Side-chain replacements in a minibinder against a SiaC family protein

The target was a SiaC family regulatory phosphoprotein domain-containing protein from Bacteroidota.

Target sequence: MKTQIPAQAKTPLVEKDLELNIIKIVGVLIPENPMLFFEELYSFTEEFLQKTKKLNLHVDLEYFNTSSARYLYDYLKKVIPISDLQLTWFYDSDDEDILESGKEFEELCKIKFEFVEK

Starting binder sequence: EDIEEVIKRIFEKMVNGDYDSMDELQDEFDEFEDYDEEDLIDIFEDFAEDYGDFALENTGESSEEVEDFLEELMIFFKIFLRQVRRRKRR

The predicted pose of the binder on its target:
């Protein structure tokens, strides 16, 4: 069973901690093939959810492009109905754009996010 | 090509769910960096309102469904504009 999707130049590190019910997504999200990356991410998440329905999803993105924003939203829409999701959106204090994006994803997803300053 | 035509193409791609090609349109916005973001949003909103009227008359969707879809489009356009701004700073 995979414990992570390793980070690459244009894709984030994805790792899990089943003990804490956490999946972390950390880094940059500008995949050359966003469909392939998000298929792998969804498979990783589905395997996690076979063991526990409670999911603390940590989204810690430094940068993403418009196509990835749409794929991320679509991923969240698929995960929300099949889990007990708590989403934590991380942002640097000097990066208003990442924080503002998190608020927009919160509005799109129609669930409350937790916002954590790094 | 003027700003209204570029925004129309972005709107059409979003309506059709074609977000994969939108990152390439970011380069076209280099010509328009002096525009007030509110003016760009107003132009996009005009296309969205026209589409909303069309959708209410020509689909079986409720006004709530149409409004929710238009709100999604407006948010993704704001995300697009933010990414254009961030790309220029990098």
């Amino acid at each position: 069973m995979k414990t992570q999707i390793p980070a690459q130049a244009k894709t984030p590190l994805v790792e899990k901690d089943l003990e804490l019910n956490i999946i972390k997504i950390v880094g940059v999200l500008i995949p050359e093939n966003p469909m392939l990356f998000f298929e792998e991410l969804y498979s990783f998440t589905e395997e996690f959810l076979q063991k526990t329905k409670k999911l603390n999803l940590h989204v810690d993105l430094e940068y993403f492009n418009t196509s990835s924003a749409r794929y991320l939203y679509d991923y969240l829409k698929k995960v929300i109905p099949i889990s007990d999701l708590q989403l934590t959106w991380f942002y640097d204090s000097d990066d208003e754009d990442i924080l503002e994006s998190g608020k927009e994803f919160e509005e799109l997803c129609k669930i409350k996010f937790e916002f954590v300053e790094k | 090509e003027d700003i209204e035509e570029v925004i129309k193409r972005i709107f059409e791609k979003m309506v059709n769910g074609d977000y994969d090609s939108m990152d390439e349109l970011q380069d076209e916005f280099d010509e328009f960096e002096d525009y007030d973001e509110e003016d760009l949003i107003d132009i996009f909103e005009d296309f969205a309102e026209d589409y909303g009227d069309f959708a209410l008359e020509n689909t079986g969707e409720s006004s709530e469904e149409v409004e929710d879809f238009l709100e999604e489009l407006m948010i993704f356009f704001k995300i697009f504009l933010r990414q254009v701004r961030r790309r220029k700073r990098r």

All structures and binding outcomes described here were predicted by computer rather than measured.

Let us begin in the binder's second helix, with Met22 to Thr. The methionine rested against the target's Thr66. Computed binding hardly moved, and the starting design remained the parent sequence. Threonine only grazed Thr66, suggesting that close packing here mattered little.

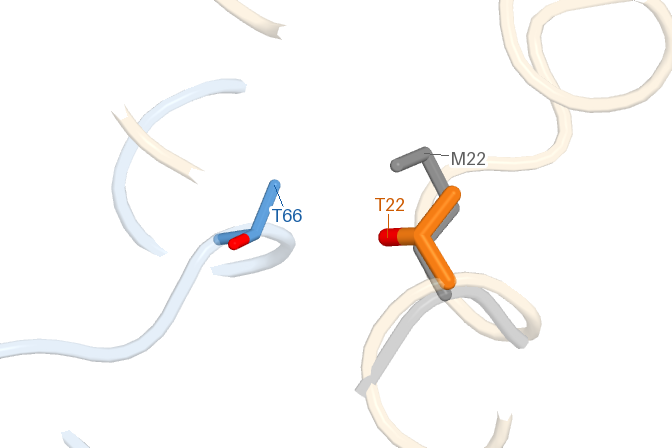
Met22 to Thr beside Thr66, with the old side chain gray, the new one orange and the target blue. Here and below, any dashes link polar atoms that lie close in one sampled model; a bond that most other predictions lack is treated as absent in the text.

In the fourth helix, Arg85 to Lys altered a residue that formed a salt bridge with the target's Asp97. This candidate performed about as well in silico and was not kept. Lysine found no lasting partner, so that particular bridge seemed dispensable.

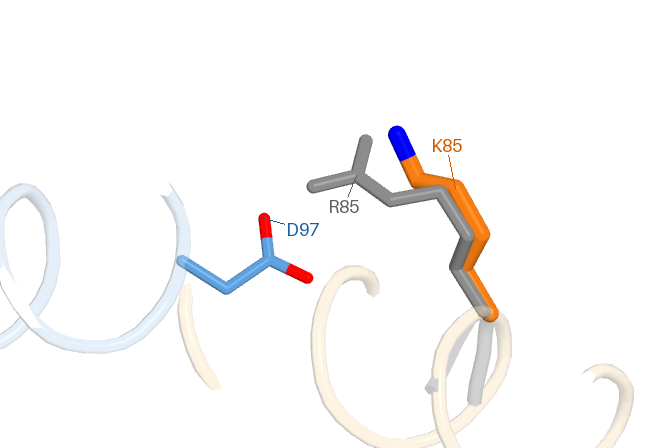
Arg85 to Lys, with the target's Asp97.

Back in the second helix, Tyr19 to Val replaced a ring lying against the target's Arg70. Computed binding went down. Valine still touched Arg70, but the binder's Glu72 lost its salt bridge to that arginine. Perhaps the larger ring had held Arg70 in position.

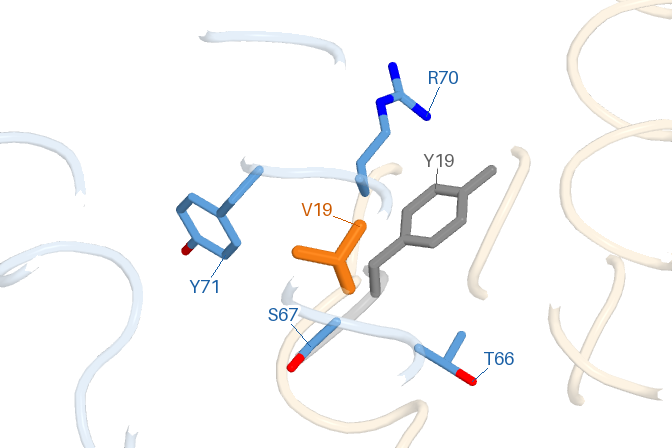
Tyr19 to Val, with the target's Thr66, Ser67, Arg70 and Tyr71.

Glu71 to Lys reversed a charge in the fourth helix, where the glutamate had no consistent contact with the target. The candidate outperformed in silico and became the parent sequence. Lysine lay against the target's Glu107 and formed a salt bridge with it, while the binder's Asp68 paired with the target's Lys110. Matching these charges probably outweighed the hydrogen bonds lost elsewhere.

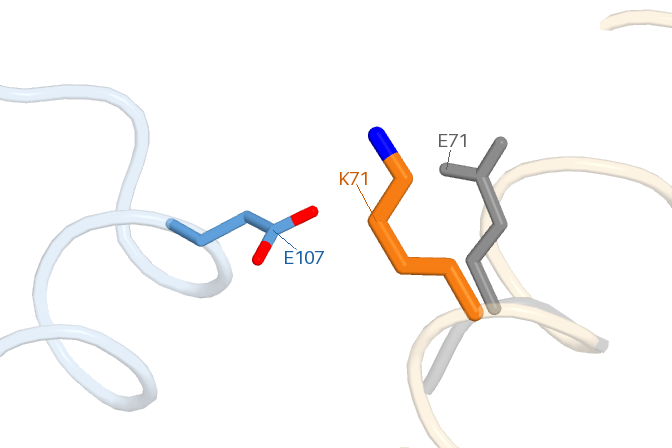
Glu71 to Lys, with the target's Glu107.

One turn along, Ile75 to Phe enlarged a side chain nestled against the target's Glu104, Glu107 and Leu108. The replacement was expected to hurt. The ring reached the target's Phe105 in place of Glu107, and the binder's Lys71 also stopped packing against Glu107. The extra bulk may have disturbed the fit there.

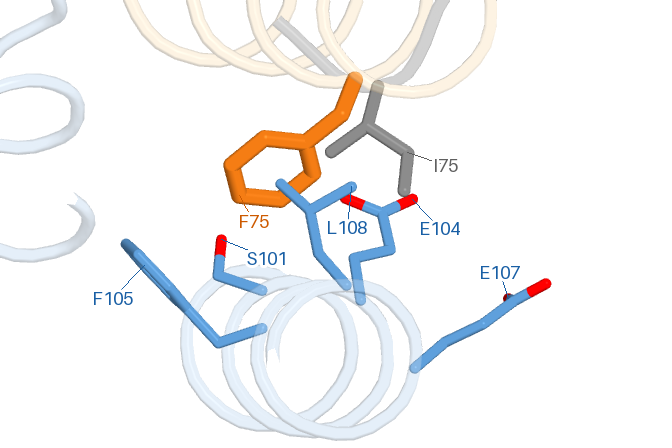
Ile75 to Phe, with the target's Glu104, Phe105, Glu107 and Leu108.

Tyr19 to Glu put an acid in place of the ring that leaned on the target's Arg70. Computed binding fell sharply. Glutamate formed a salt bridge with Arg70 and touched the target's Ser67 and Tyr71, but it also sat near the target's Asp74. Repulsion between the acids, together with loss of the ring, plausibly cost more than the bridge returned.

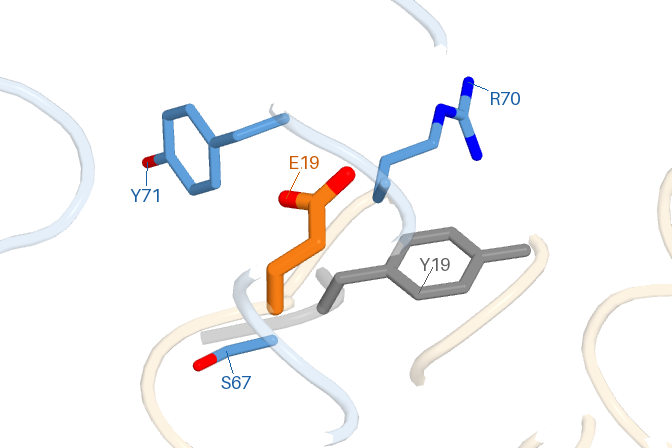
Tyr19 to Glu, with the target's Ser67, Arg70 and Tyr71.

Next came Ile79 to Phe, at a fourth-helix position touching the target's Ala69. This candidate underperformed in silico. Phenylalanine added contacts with the target's Ser101, Glu104 and Phe105, and a backbone hydrogen bond to Thr66. However, the binder's Tyr19 came away from the target's Arg70, and its Asp20 lost a hydrogen bond to the target's Tyr71. Accommodating the ring may have unsettled the second helix.

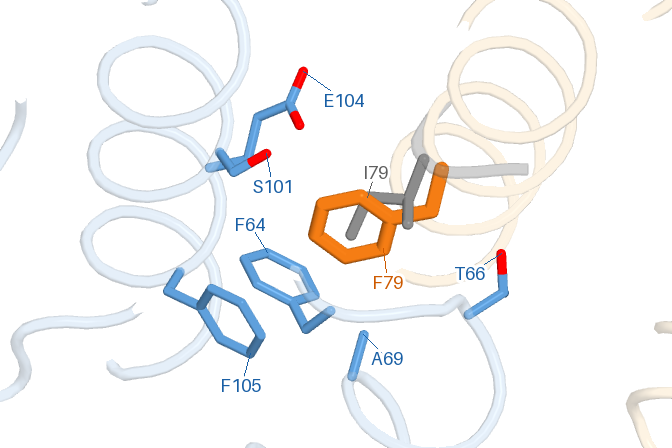
Ile79 to Phe, with the target's Thr66, Ala69, Ser101, Glu104 and Phe105.

Glu72 to Asp shortened a fourth-helix acid that paired with the target's Arg70 and touched Leu108. Predicted binding dropped. Aspartate kept the leucine contact but lost the salt bridge, probably for lack of reach. The binder's Asp68 also parted from the target's Lys110.

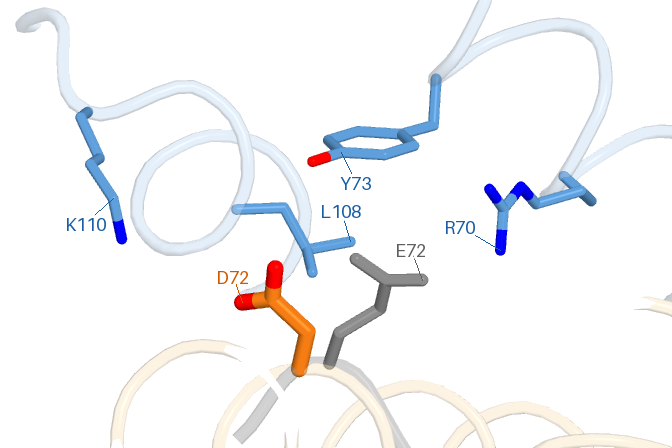
Glu72 to Asp, with the target's Arg70, Tyr73, Leu108 and Lys110.

Arg85 to Leu removed a charge that paired with the target's Asp97. It was expected to hurt binding. Leucine made no stable contact, and the binder's Arg82 lost its bridge to the target's Glu100. Since lysine had been tolerated without a bridge, positive charge near this acidic patch may have been what counted.

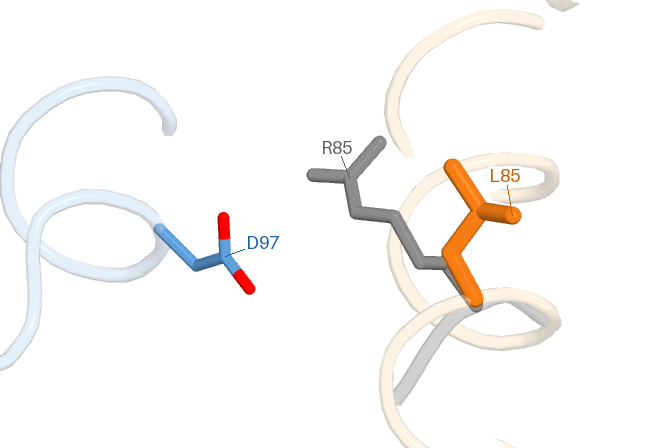
Arg85 to Leu, with the target's Asp97.

Nearby, Arg82 to Lys changed a residue that touched the target's Asp97, formed salt bridges with Glu100 and Glu104, and hydrogen-bonded to Ser101. Computed binding declined. Lysine preserved the bridges but not the hydrogen bond, and the binder's Arg86 stopped packing against Asp97. Arginine's broad, branched tip probably served these partners better.

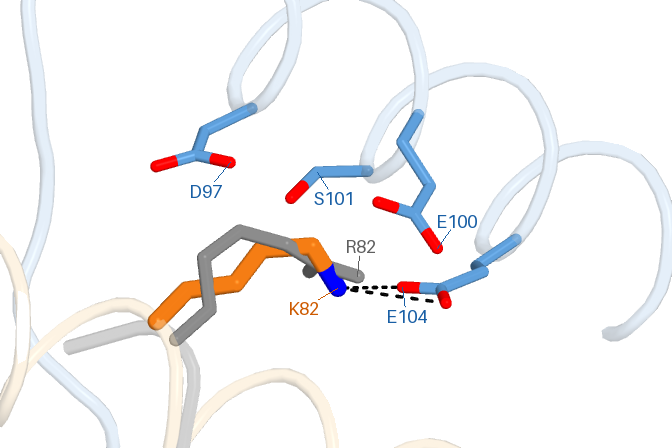
Arg82 to Lys, with the target's Asp97, Glu100, Ser101 and Glu104.

Lys78 to Arg involved a fourth-helix residue that only brushed the target's Glu104. The prediction was essentially unchanged, and the parent sequence stood. Arginine made the same glancing contact, as one might expect at the edge of an interface.

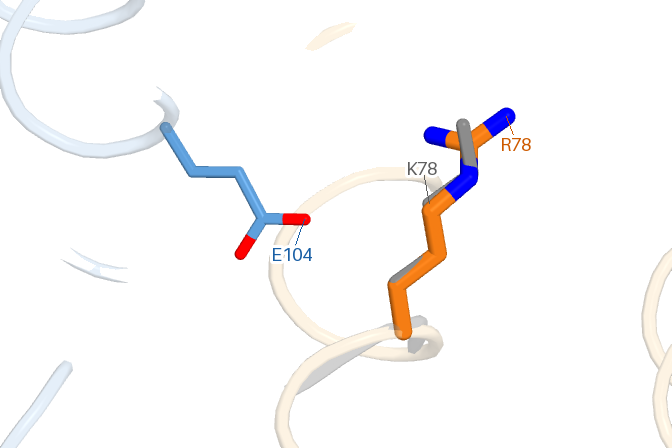
Lys78 to Arg, with the target's Glu104.

Ile79 to Thr put a smaller, polar residue where isoleucine met the target's Ala69. Computed binding held about level, and the replacement was set aside. Threonine merely skimmed the target's Phe64, Thr66, Ala69 and Glu104, so the isoleucine's packing apparently contributed little.

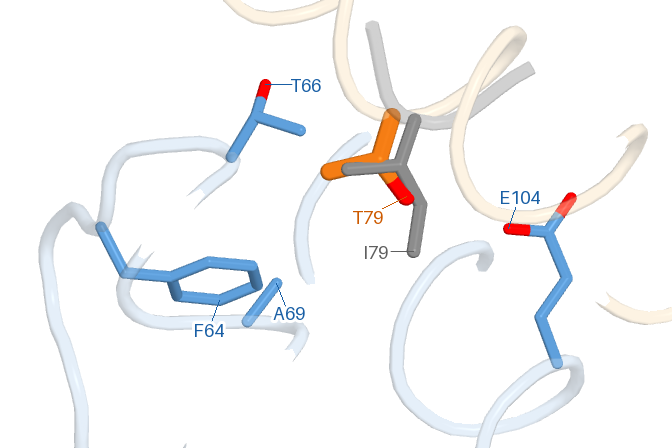
Ile79 to Thr, with the target's Phe64, Thr66, Ala69 and Glu104.

A turn farther on, Gln83 to Glu added a charge where glutamine lightly touched the target's Tyr63, Phe64 and Thr66. Computed binding went up, and this candidate, still carrying Lys71, became the parent sequence. Glutamate settled against the target's Asn65 and hydrogen-bonded to the backbone and side chain of Thr66. A carboxylate is a stronger acceptor than an amide, which likely made up for losses such as the bond from the binder's Asp23 to Asn65.

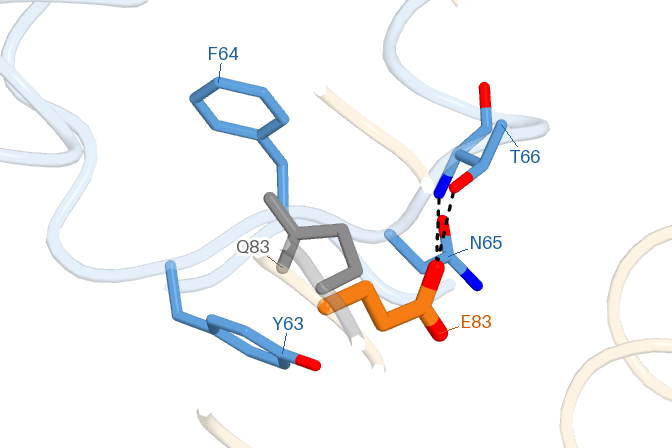
Gln83 to Glu, with the target's Tyr63, Phe64, Asn65 and Thr66.

Ile79 to Phe was then tried on this parent sequence, where isoleucine still touched the target's Ala69. It made no clear difference in silico and was not retained. The ring again reached the target's Ser101, Glu104 and Phe105, while the binder's Phe80 left the target's Thr66. The second helix kept its contacts this time, which may explain the gentler outcome.

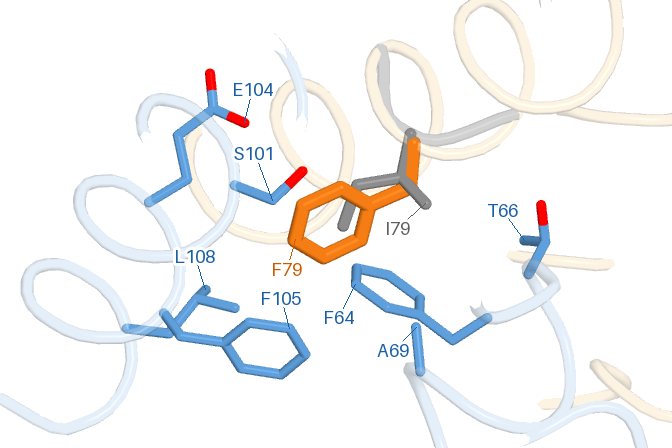
Ile79 to Phe, with the target's Ala69, Ser101, Glu104, Phe105 and Leu108.

Arg82 to Lys also returned, with arginine still engaging the target's Asp97, Glu100, Ser101 and Glu104. Computed binding stayed about the same, and arginine was kept. Lysine again lost the Ser101 bond, but nothing else shifted. That bond seemed less important with the binder's Glu83 in place.

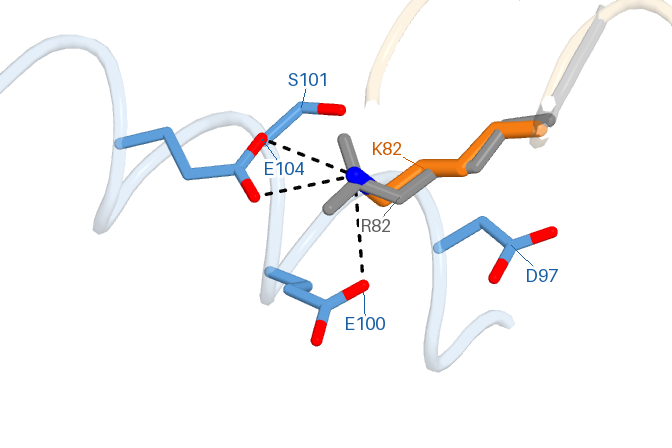
Arg82 to Lys, among the target's Asp97, Glu100, Ser101 and Glu104.

In the third helix, Glu37 to Asp shortened a residue with no regular partner on the target. The candidate underperformed in silico. Aspartate found no partner either. Elsewhere, the binder's Arg85 lost its bridge to the target's Asp97, and its Glu83 gained a hydrogen bond to the target's Tyr63, but the contacts offered no clear explanation.

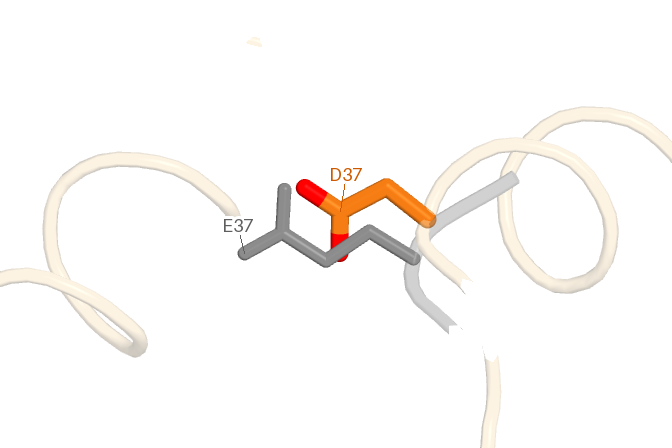
Glu37 to Asp, with no target residue near enough to draw.

The best design therefore carried Glu71 to Lys and Gln83 to Glu. It far outperformed the starting binder in silico, and its interface was predicted with confidence.

Final binder sequence: EDIEEVIKRIFEKMVNGDYDSMDELQDEFDEFEDYDEEDLIDIFEDFAEDYGDFALENTGESSEEVEDFLKELMIFFKIFLREVRRRKRR

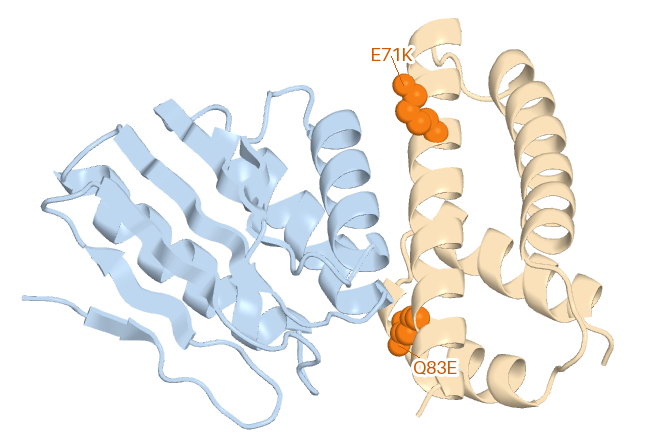
The final complex, with the target pale blue, the binder pale orange, and the replaced side chains Lys71 and Glu83 as orange spheres.

So what did this target want? Along the binder's fourth helix, the predictions favored well-placed charges: lysine at 71 for the target's Glu107, glutamate at 83 to accept hydrogen bonds from Thr66, and glutamate at 72, long enough to reach Arg70. They also favored positive residues at binder positions 82 and 85, facing the target's acidic patch, with arginine the safer choice at 82.

For packing, they preferred the binder's aromatic Tyr19 and compact Ile75. Its Phe76 and Phe80 also lay against the target but were never varied, while positions 22, 78 and 79 tolerated some change without gain. The predictions argued against a bulkier residue at 75, a shorter acid at 72 or 37, a leucine at 85 and, above all, an acid at 19, beside the target's own Asp74.